# Mutating a minibinder against a universal stress protein

The target is a universal stress protein from Bacillota.

Target sequence: MNGGSDLIKQILVCLDGEEHSQKAQEYAIFLAGAVNARITALHVENPYLKQFHHEIYATGRREYVAYVDDMLQDQCAEILTYFGKQAQVKDLKYNTKSRHGVPLEEIVGETQDNYYDIVVVGGKRLRGLEKYKSGNLPEKLQKVLDVPLLTVKIQ

Starting binder sequence: QLSRKELHRLFHEVMFKAHDLSEELEARAPGSPEQRELEALFNEVAKAPENEANKQKLRDWIEAHQ

Predicted structure:
């Protein structure tokens, strides 16, 4: 007889393909198995590099954009396929999603468009000037998400 | 020879790092020879994004100037 909590039934894990994201995936999969929750993996294809074609070069602009698109699609497929294989090994109920845009905005949008009990993301310790130049996605999410957030940090 | 996936990772790495360094140079040394060299290498990669040698040359340059 299942006497467990109904607190966590829908987990969203956000994956960017970096080491911290891989760790987040491991914890999210473990949690989903432990509480018999459905898990959704989201990857946000960030078109940041496409912006460069406007400012620096006229020749090859179409080829550049096509290469960036191809790269983003391949990375997305690799990330979500790997997640799916790991979820299948654990017999989880899962699905995968991709979105295009700024990761912060698209993750918030996903939680507004669909119901999740908890969001799982990876984080890494920022050092030196990194604290001031690059945004820490988990810290930014913490300020704007209305859904509980689990940040999985690596050393 | 790098695989297609490895070339994509190298591309992402060098283009992102080049952009960050470009912003730094614009702030502290606008118009410098370093800035012009970086822009030239960046454009070589962007004009032929499948070319491995161009990407490795840009990566090596960035590492030497960090």
């Amino acid at each position: 007889m299942n006497g467990g909590s109904d607190l966590i039934k829908q987990i969203l894990v956000c994956l960017d393909g970096e080491e911290h994201s891989q760790k987040a995936q491991e914890y999210a999969i473990f949690l989903a198995g432990a509480v018999n929750a459905r898990i959704t993996a989201l990857h946000v294809e960030n078109p940041y590099l496409k912006q460069f074609h406007h400012e620096i070069y006229a020749t090859g602009r179409r080829e550049y954009v096509a290469y960036v698109d191809d790269m983003l699609q391949d990375q997305c497929a690799e990330i979500l396929t790997y997640f799916g294989k790991q979820a299948q090994v654990k017999d989880l109920k899962y699905n995968t999603k991709s979105r295009h845009g700024v990761p912060l905005e698209e993750i918030v949008g996903e939680t507004q468009d669909n119901y999740y009990d908890i969001v799982v993301v990876g984080g890494k310790r920022l050092r030196g000037l990194e604290k001031y130049k690059s945004g820490n996605l988990p810290e930014k999410l913490q300020k704007v998400l209305d859904v509980p957030l689990l940040t999985v940090k690596i050393q | 020879q790098l695989s297609r996936k490895e070339l994509h990772r190298l591309f992402h790495e060098v283009m992102f790092k080049a952009h960050d360094l470009s912003e730094e140079l614009e702030a502290r040394a606008p118009g410098s020879p370093e800035q012009r060299e970086l822009e030239a290498l960046f454009n070589e990669v962007a004009k032929a994004p499948e070319n491995e040698a161009n990407k490795q040359k840009l990566r090596d340059w960035i590492e030497a100037h960090q």

Every structure and binding outcome here is a prediction, and nothing was measured.

## Glu23Gln

What happens when Glu23Gln removes a charge from the binder's first helix? Predicted affinity decreases. Glu23 has no steady partner on the target, yet the candidate cannot be docked reliably. The contacts do not explain this result.

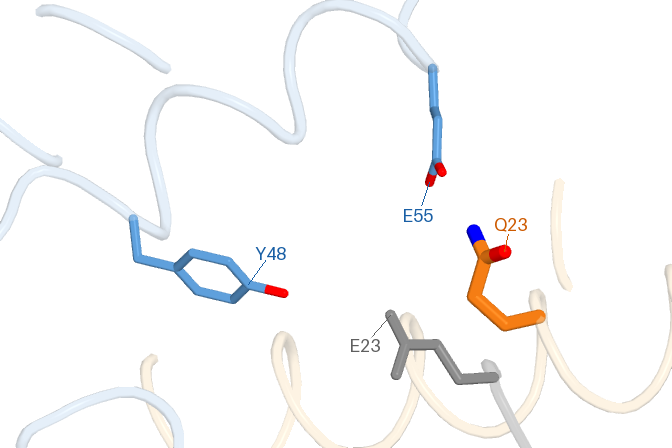
Glu23Gln near target Tyr48 and Glu55, with the old side chain gray, the new one orange and target residues blue. Only one of the repeated predictions is pictured each time, with dashes for its possible hydrogen bonds; the text goes by what most predictions agree on, which may be fewer bonds.

## Phe16Val, Phe42Trp and Ala46His

How does the binder fare with Phe16Val in helix 1 and Phe42Trp and Ala46His in helix 2? It ranks lower than the parent sequence. There, Phe16 rests on target Tyr48, Phe42 on target Phe52 and Ile56, and Ala46 on target Tyr64. The candidate's placement is uncertain. Its larger helix 2 side chains may crowd the interface, but no single mutation can be blamed.

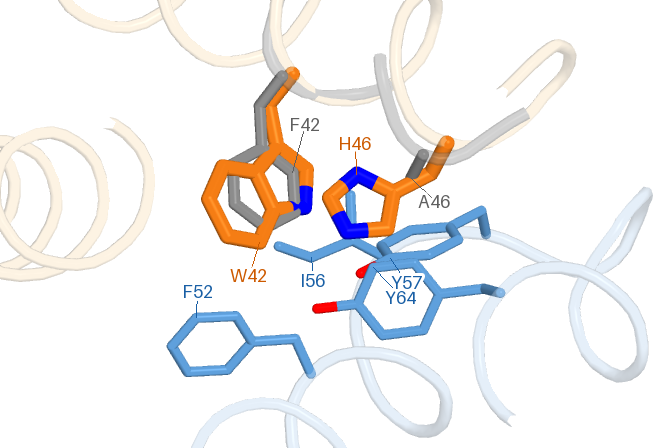
Phe42Trp and Ala46His, overlaid on the parent's pose, with target Phe52, Ile56, Tyr57 and Tyr64.

## His8Phe, Phe42Met and Ala46Met

Do the hydrophobic substitutions His8Phe, Phe42Met and Ala46Met help? The candidate is predicted to bind worse, with no dependable binding mode. Binder His8 lies against target Tyr67, Met71 and Asp74, a partly polar patch that phenylalanine may suit less well. The methionines also replace a flat ring and a compact methyl group with flexible chains.

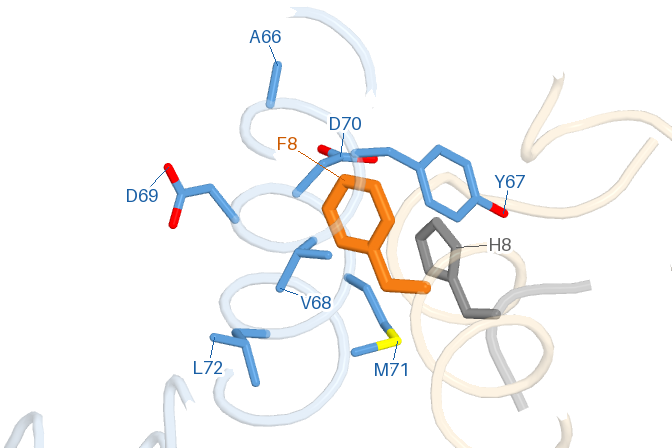
His8Phe, superimposed on the parent's pose, beside target Tyr67, Asp70, Met71 and their neighbors.

## Leu7Lys, Arg9Lys and Phe11Trp

What about Leu7Lys, Arg9Lys and Phe11Trp, all in helix 1? Predicted affinity is lower, and the binder's position is unresolved. In the parent sequence, Leu7 only grazes target Tyr67, Arg9 forms a salt bridge with target Glu78, and Phe11 nestles among target Leu49, Tyr64, Tyr67, Val68 and Met71. Lysine keeps the charge at position 9, so the bulk of tryptophan in that hydrophobic pocket is a likelier, though unproven, cause.

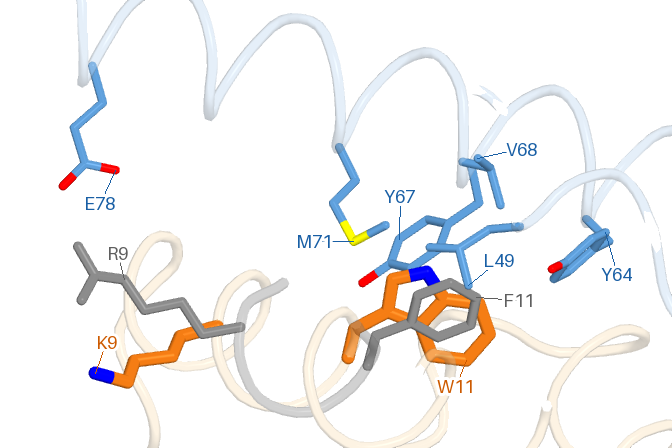
Phe11Trp and Arg9Lys with target Leu49, Tyr64, Tyr67, Val68, Met71 and Glu78.

## Ala46Ser

How much does the added hydroxyl of Ala46Ser matter in helix 2? This candidate comes out behind in the prediction. The binder's alanine sits against target Tyr64, whereas the serine version finds no convincing fit. Burying a hydroxyl without a hydrogen-bond partner may be costly here.

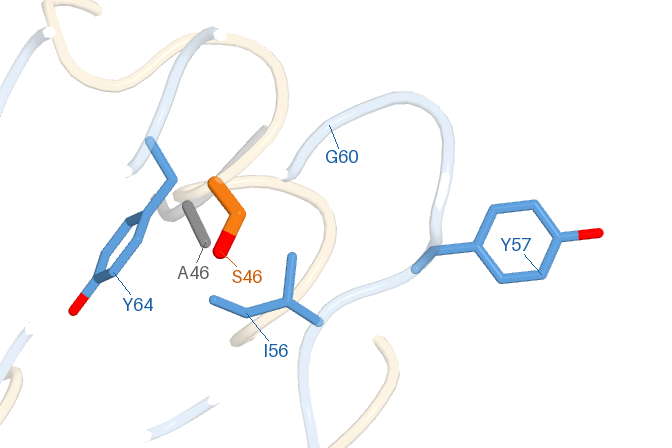
Ala46Ser with target Ile56, Tyr57, Gly60 and Tyr64.

## Phe11His, Phe16Leu and His19Tyr

What comes of reshaping helix 1 with Phe11His, Phe16Leu and His19Tyr? Predicted affinity decreases. In the parent sequence, Phe16 and His19 both meet target Tyr48, with His19 hydrogen-bonding to it and also touching target Phe52. The new contacts are too uncertain to describe, but a polar histidine plausibly fills Phe11's hydrophobic pocket poorly.

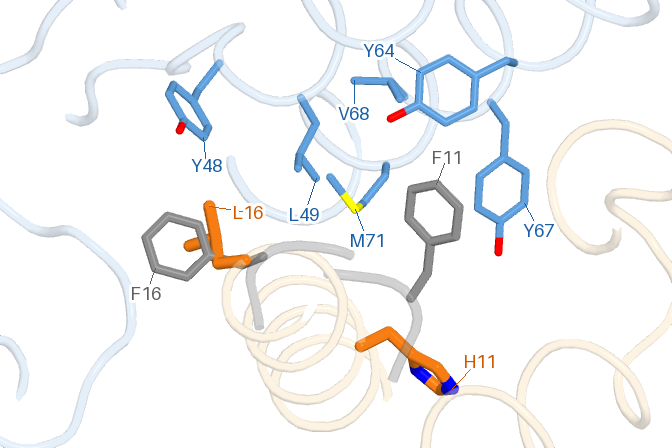
Phe11His and Phe16Leu, placed on the parent's pose, with target Tyr48, Leu49, Tyr64, Tyr67, Val68 and Met71.

## Arg4His, Lys5Trp and Phe11Met

Where do Arg4His, Lys5Trp and Phe11Met leave the first helix? The candidate ranks lower and lacks a trustworthy docked structure. Binder Arg4 had salt bridges to target Asp70 and Asp74, and Lys5 lay against target Glu78. Removing positive charge opposite these acids could hurt, as could losing the ring at position 11.

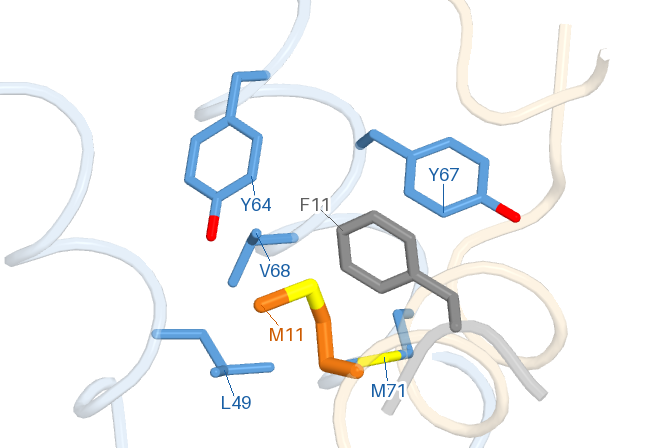
Phe11Met, overlaid on the parent's pose, among target Leu49, Tyr64, Tyr67, Val68 and Met71.

## His12Ser, Phe16Val and Ser22Lys

What follows from His12Ser, Phe16Val and Ser22Lys along helix 1? Predicted affinity is much higher, and this candidate becomes the parent sequence.

Binder His12 leaned on target Met71, while the smaller serine only brushes Tyr48, Leu49 and Met71. Position 16 trades target Tyr48 for a hydrophobic cluster of Phe52, Leu129 and Tyr132. Ser22 had no regular partner, but the long, positive Lys22 forms a salt bridge with target Glu55.

Unchanged binder residues adjust too. Met15 gains target Phe52, and His19 now hydrogen-bonds to target Glu55 and Tyr132. Arg4 loses target Asp70, His8 loses Tyr67, and Phe11 loses Val68. Smaller side chains may let the helix settle differently while lysine secures it. Credit belongs to the combination, since Phe16Val also appeared in an earlier candidate that ranked lower.

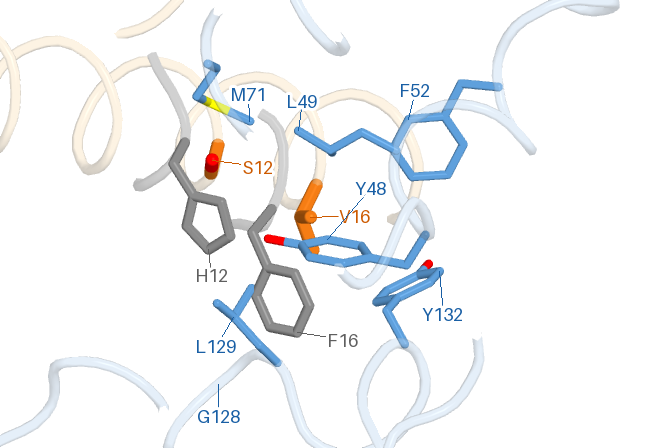
Phe16Val and His12Ser with target Tyr48, Leu49, Phe52, Met71, Gly128, Leu129 and Tyr132.

## Phe11Trp, Met15Gly and Glu23Asp

How does this parent sequence respond to Phe11Trp, Met15Gly and Glu23Asp in helix 1? Predicted affinity decreases sharply, and no clear binding mode emerges. Binder Met15 spans target Phe52 and Tyr64, so glycine would remove that packing and may loosen the helix. Tryptophan may again overfill the pocket at position 11, while Glu23 has no lasting contact to lose.

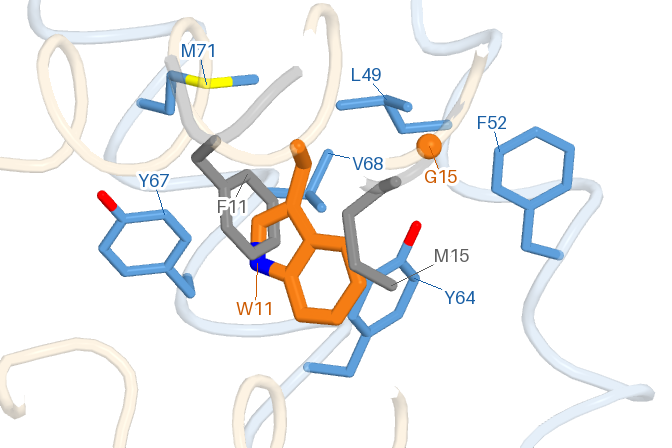
Phe11Trp and Met15Gly, superimposed on the parent's pose, with target Leu49, Phe52, Tyr64, Tyr67, Val68 and Met71.

## Ala46Ser

What does Ala46Ser do in this background? The candidate is predicted to bind far worse. Alanine touches target Ile56 and Tyr64, but serine keeps only Ile56, and binder His19 loses its packing against target Glu55. Serine alone has now lowered the prediction in both backgrounds, suggesting that this spot prefers a nonpolar methyl group.

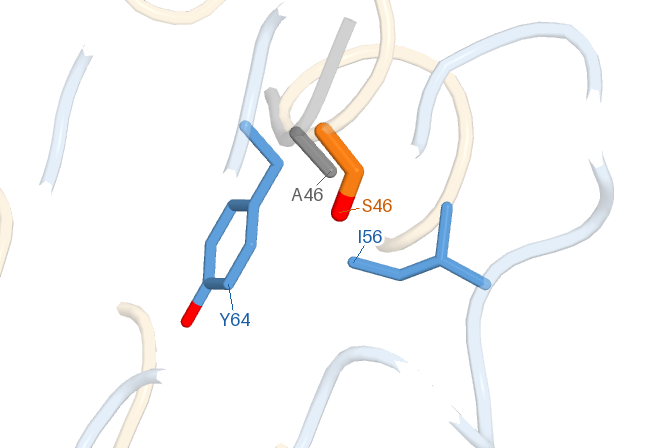
Ala46Ser beside target Ile56 and Tyr64.

## Lys5Glu, Lys22Glu and Glu50Arg

What if charges are reversed by Lys5Glu and Lys22Glu in helix 1 and Glu50Arg in the loop after helix 2? The candidate ranks much lower, with its placement in doubt. The binder's lysines faced target Glu78 and Glu55, so glutamates would probably be repelled at both sites. Any effect of replacing Glu50, which lay on target Tyr67, cannot be separated out.

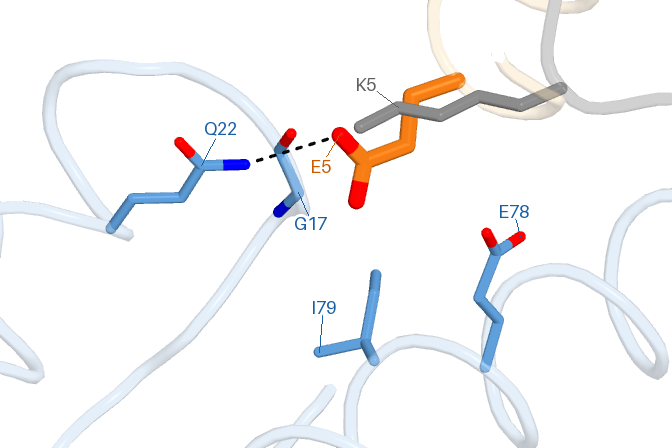
Lys5Glu with target Gly17, Gln22, Glu78 and Ile79.

## His19Ile, Lys22Pro and Pro49Lys

How do His19Ile and Lys22Pro in helix 1 combine with Pro49Lys in the loop? Predicted affinity is far lower, and the complex cannot be modelled reliably. Isoleucine cannot make His19's hydrogen bonds to target Glu55 and Tyr132. Proline at position 22 removes the salt-bridging group and may kink the helix. The loop also gives up the rigid proline that rested on target Tyr67.

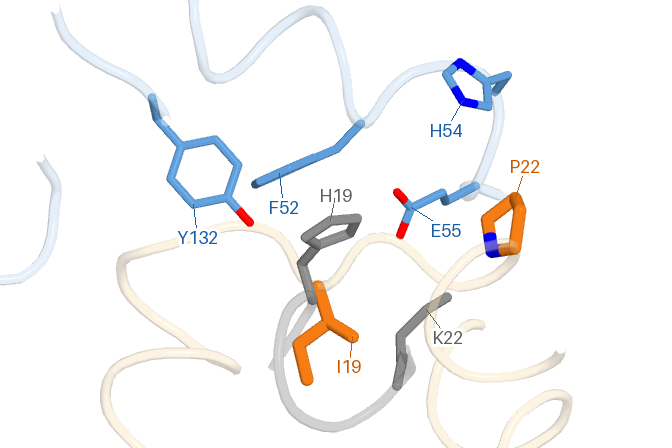
His19Ile and Lys22Pro, laid over the parent's pose, with target Phe52, His54, Glu55 and Tyr132.

## Arg4Thr, Glu39Val and Pro49Trp

What is the effect of Arg4Thr in helix 1, Glu39Val in helix 2 and Pro49Trp in the loop? The candidate comes out far behind in the prediction and has no settled position. Threonine cannot replace Arg4's salt bridge to target Asp74. Valine is shorter than the glutamate that reached target Tyr57, and tryptophan may be too bulky beside target Tyr67. Any of these could contribute.

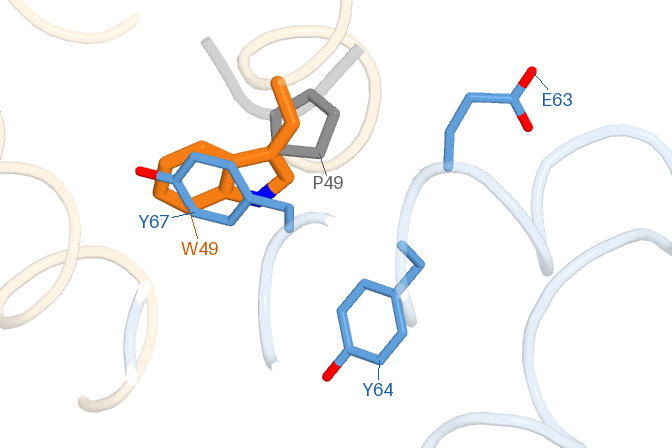
Pro49Trp, placed on the parent's pose, near target Glu63, Tyr64 and Tyr67.

## His19Asp, Lys22Gly and Ala46His

And what about His19Asp and Lys22Gly in helix 1, with Ala46His in helix 2? Predicted affinity decreases greatly, leaving the docking uncertain. Target Glu55, previously met by binder His19 and Lys22, would face a like charge and lose its salt bridge. Histidine may also crowd target Ile56 and Tyr64 where alanine fitted.

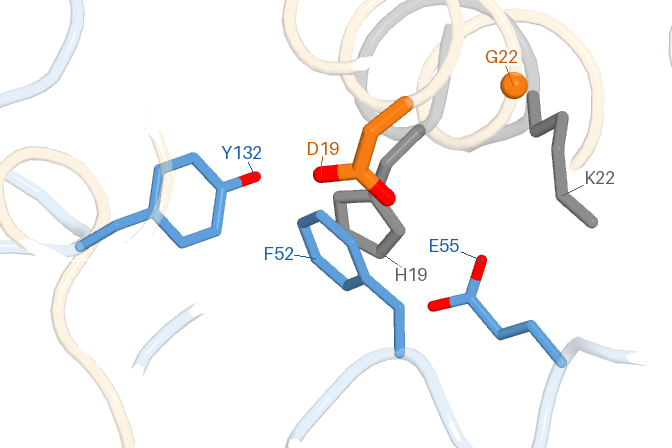
His19Asp and Lys22Gly, overlaid on the parent's pose, with target Phe52, Glu55 and Tyr132.

## His8Arg, Asn43Tyr and Glu50Lys

How does a candidate carrying His8Arg in helix 1, Asn43Tyr in helix 2 and Glu50Lys in the loop compare? It is predicted to bind much worse. Position 8 keeps target Met71 but leaves Asp74, reaching Gln75 and forming a salt bridge with Glu78. Binder Tyr43 still touches target Tyr57 but lacks asparagine's hydrogen bond to its backbone. Lys50, like the glutamate before it, rests on target Tyr67.

Elsewhere, binder Phe11 gains target Val68 and Met71, while Glu39 loses target Tyr57. A weaker hold on the target's Tyr57 loop may outweigh the gains, so a new salt bridge is no guarantee of progress.

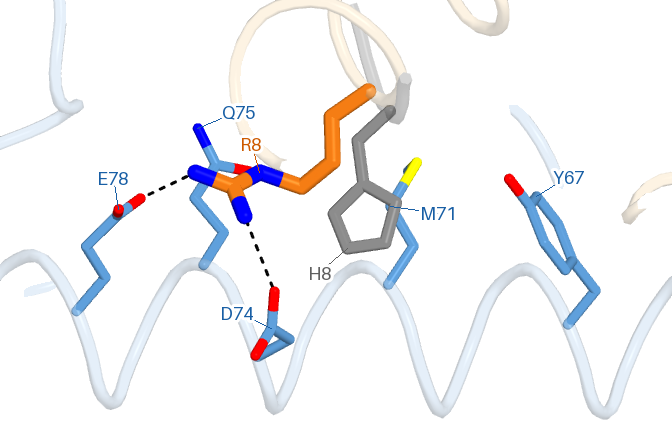
His8Arg with target Tyr67, Met71, Asp74, Gln75 and Glu78.

## Glu23Tyr, Glu39Ile and Phe42His

What happens with Glu23Tyr in helix 1 plus Glu39Ile and Phe42His in helix 2? The candidate ranks far lower, without a credible bound arrangement. In the parent sequence, Glu23 has no stable partner, Glu39 touches target Tyr57, and Phe42 lies against target Glu55. Branched isoleucine and polar histidine may disturb how helix 2 meets this region, though the contacts single out no cause.

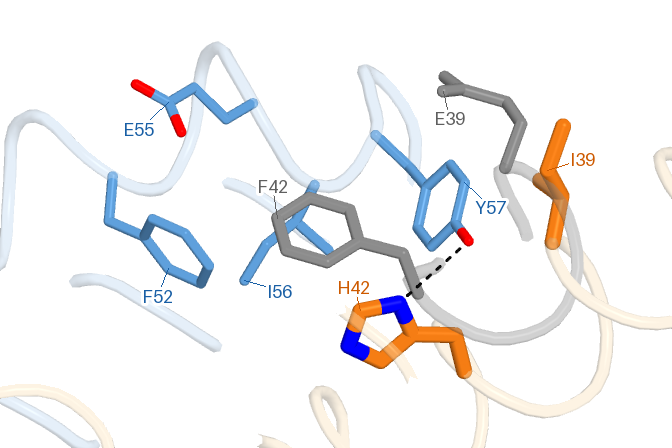
Phe42His and Glu39Ile with target Phe52, Glu55, Ile56 and Tyr57.

## Val16Phe, Glu39Asp and Pro49Asn

What does restoring phenylalanine with Val16Phe do, alongside Glu39Asp and Pro49Asn? Predicted affinity is much lower, and the binder's location becomes unclear. The large ring may not fit where valine sits among target Phe52, Leu129 and Tyr132. However, aspartate also shortens the reach toward target Tyr57, and asparagine may loosen the binder loop beside target Tyr67.

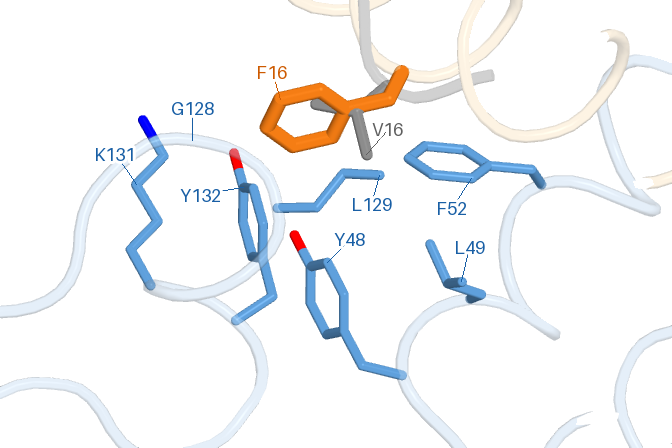
Val16Phe with target Tyr48, Leu49, Phe52, Gly128, Leu129, Lys131 and Tyr132.

## Leu7Gln

What does the polar substitution Leu7Gln do in helix 1? Predicted affinity increases, and the mutation is kept. Like leucine, glutamine only skims target Tyr67. Binder Phe11 gains target Val68 and Met71, Phe42 gains target Ile56, and Lys5 loses target Glu78.

Glutamine may suit the interface rim and allow slightly different seating. That is tentative, because the same Phe11 contacts appeared in the His8Arg candidate, which ranked much lower.

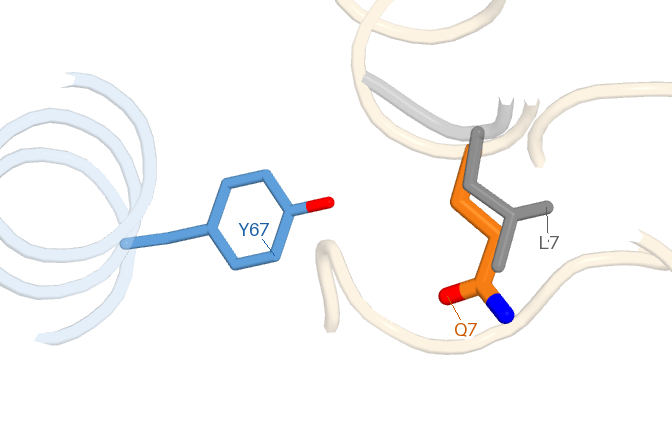
Leu7Gln beside target Tyr67.

## The resulting binder

The best design carries Leu7Gln, His12Ser, Phe16Val and Ser22Lys. It is predicted to bind far better than the starting sequence, with a confidently modelled interface.

Final sequence: QLSRKEQHRLFSEVMVKAHDLKEELEARAPGSPEQRELEALFNEVAKAPENEANKQKLRDWIEAHQ

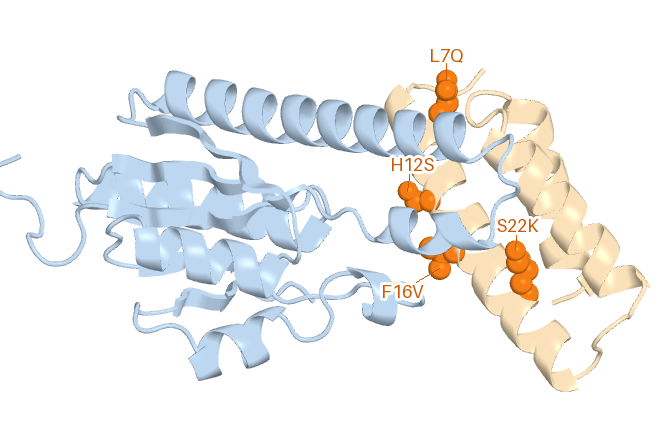
The whole final complex, with the target pale blue, the binder pale orange and side chains that differ from the start as orange spheres.

## What this target wants from a binder

The predictions favor a hydrophobic center with carefully sized side chains. Binder Phe11 fills the pocket of target Leu49, Tyr64, Tyr67, Val68 and Met71, flanked by His8 and Met15. Compact Val16 meets target Phe52, Leu129 and Tyr132, and is favored together with a small Ser12 and a positive Lys22. Ala46 offers a methyl group to target Ile56 and Tyr64, with Phe42 also on Ile56 and Pro49 against target Glu63 and Tyr67.

Around that center, they favor matched polar groups. Binder Arg4 and Lys22 pair with target Asp74 and Glu55, and Asp20 pairs with target Lys131. His19 hydrogen-bonds to target Glu55 and Tyr132, Asn43 to the backbone of target Tyr57, and neutral Gln7 sits at the rim.

The clearest things to avoid are serine at binder position 46 and, in the starting background, glutamine at 23, since each lowers predicted affinity alone. Evidence from combined mutations also argues, less firmly, against replacing Phe11, enlarging Ala46, facing target Glu55 with acidic residues, or putting glycine or proline in the first helix.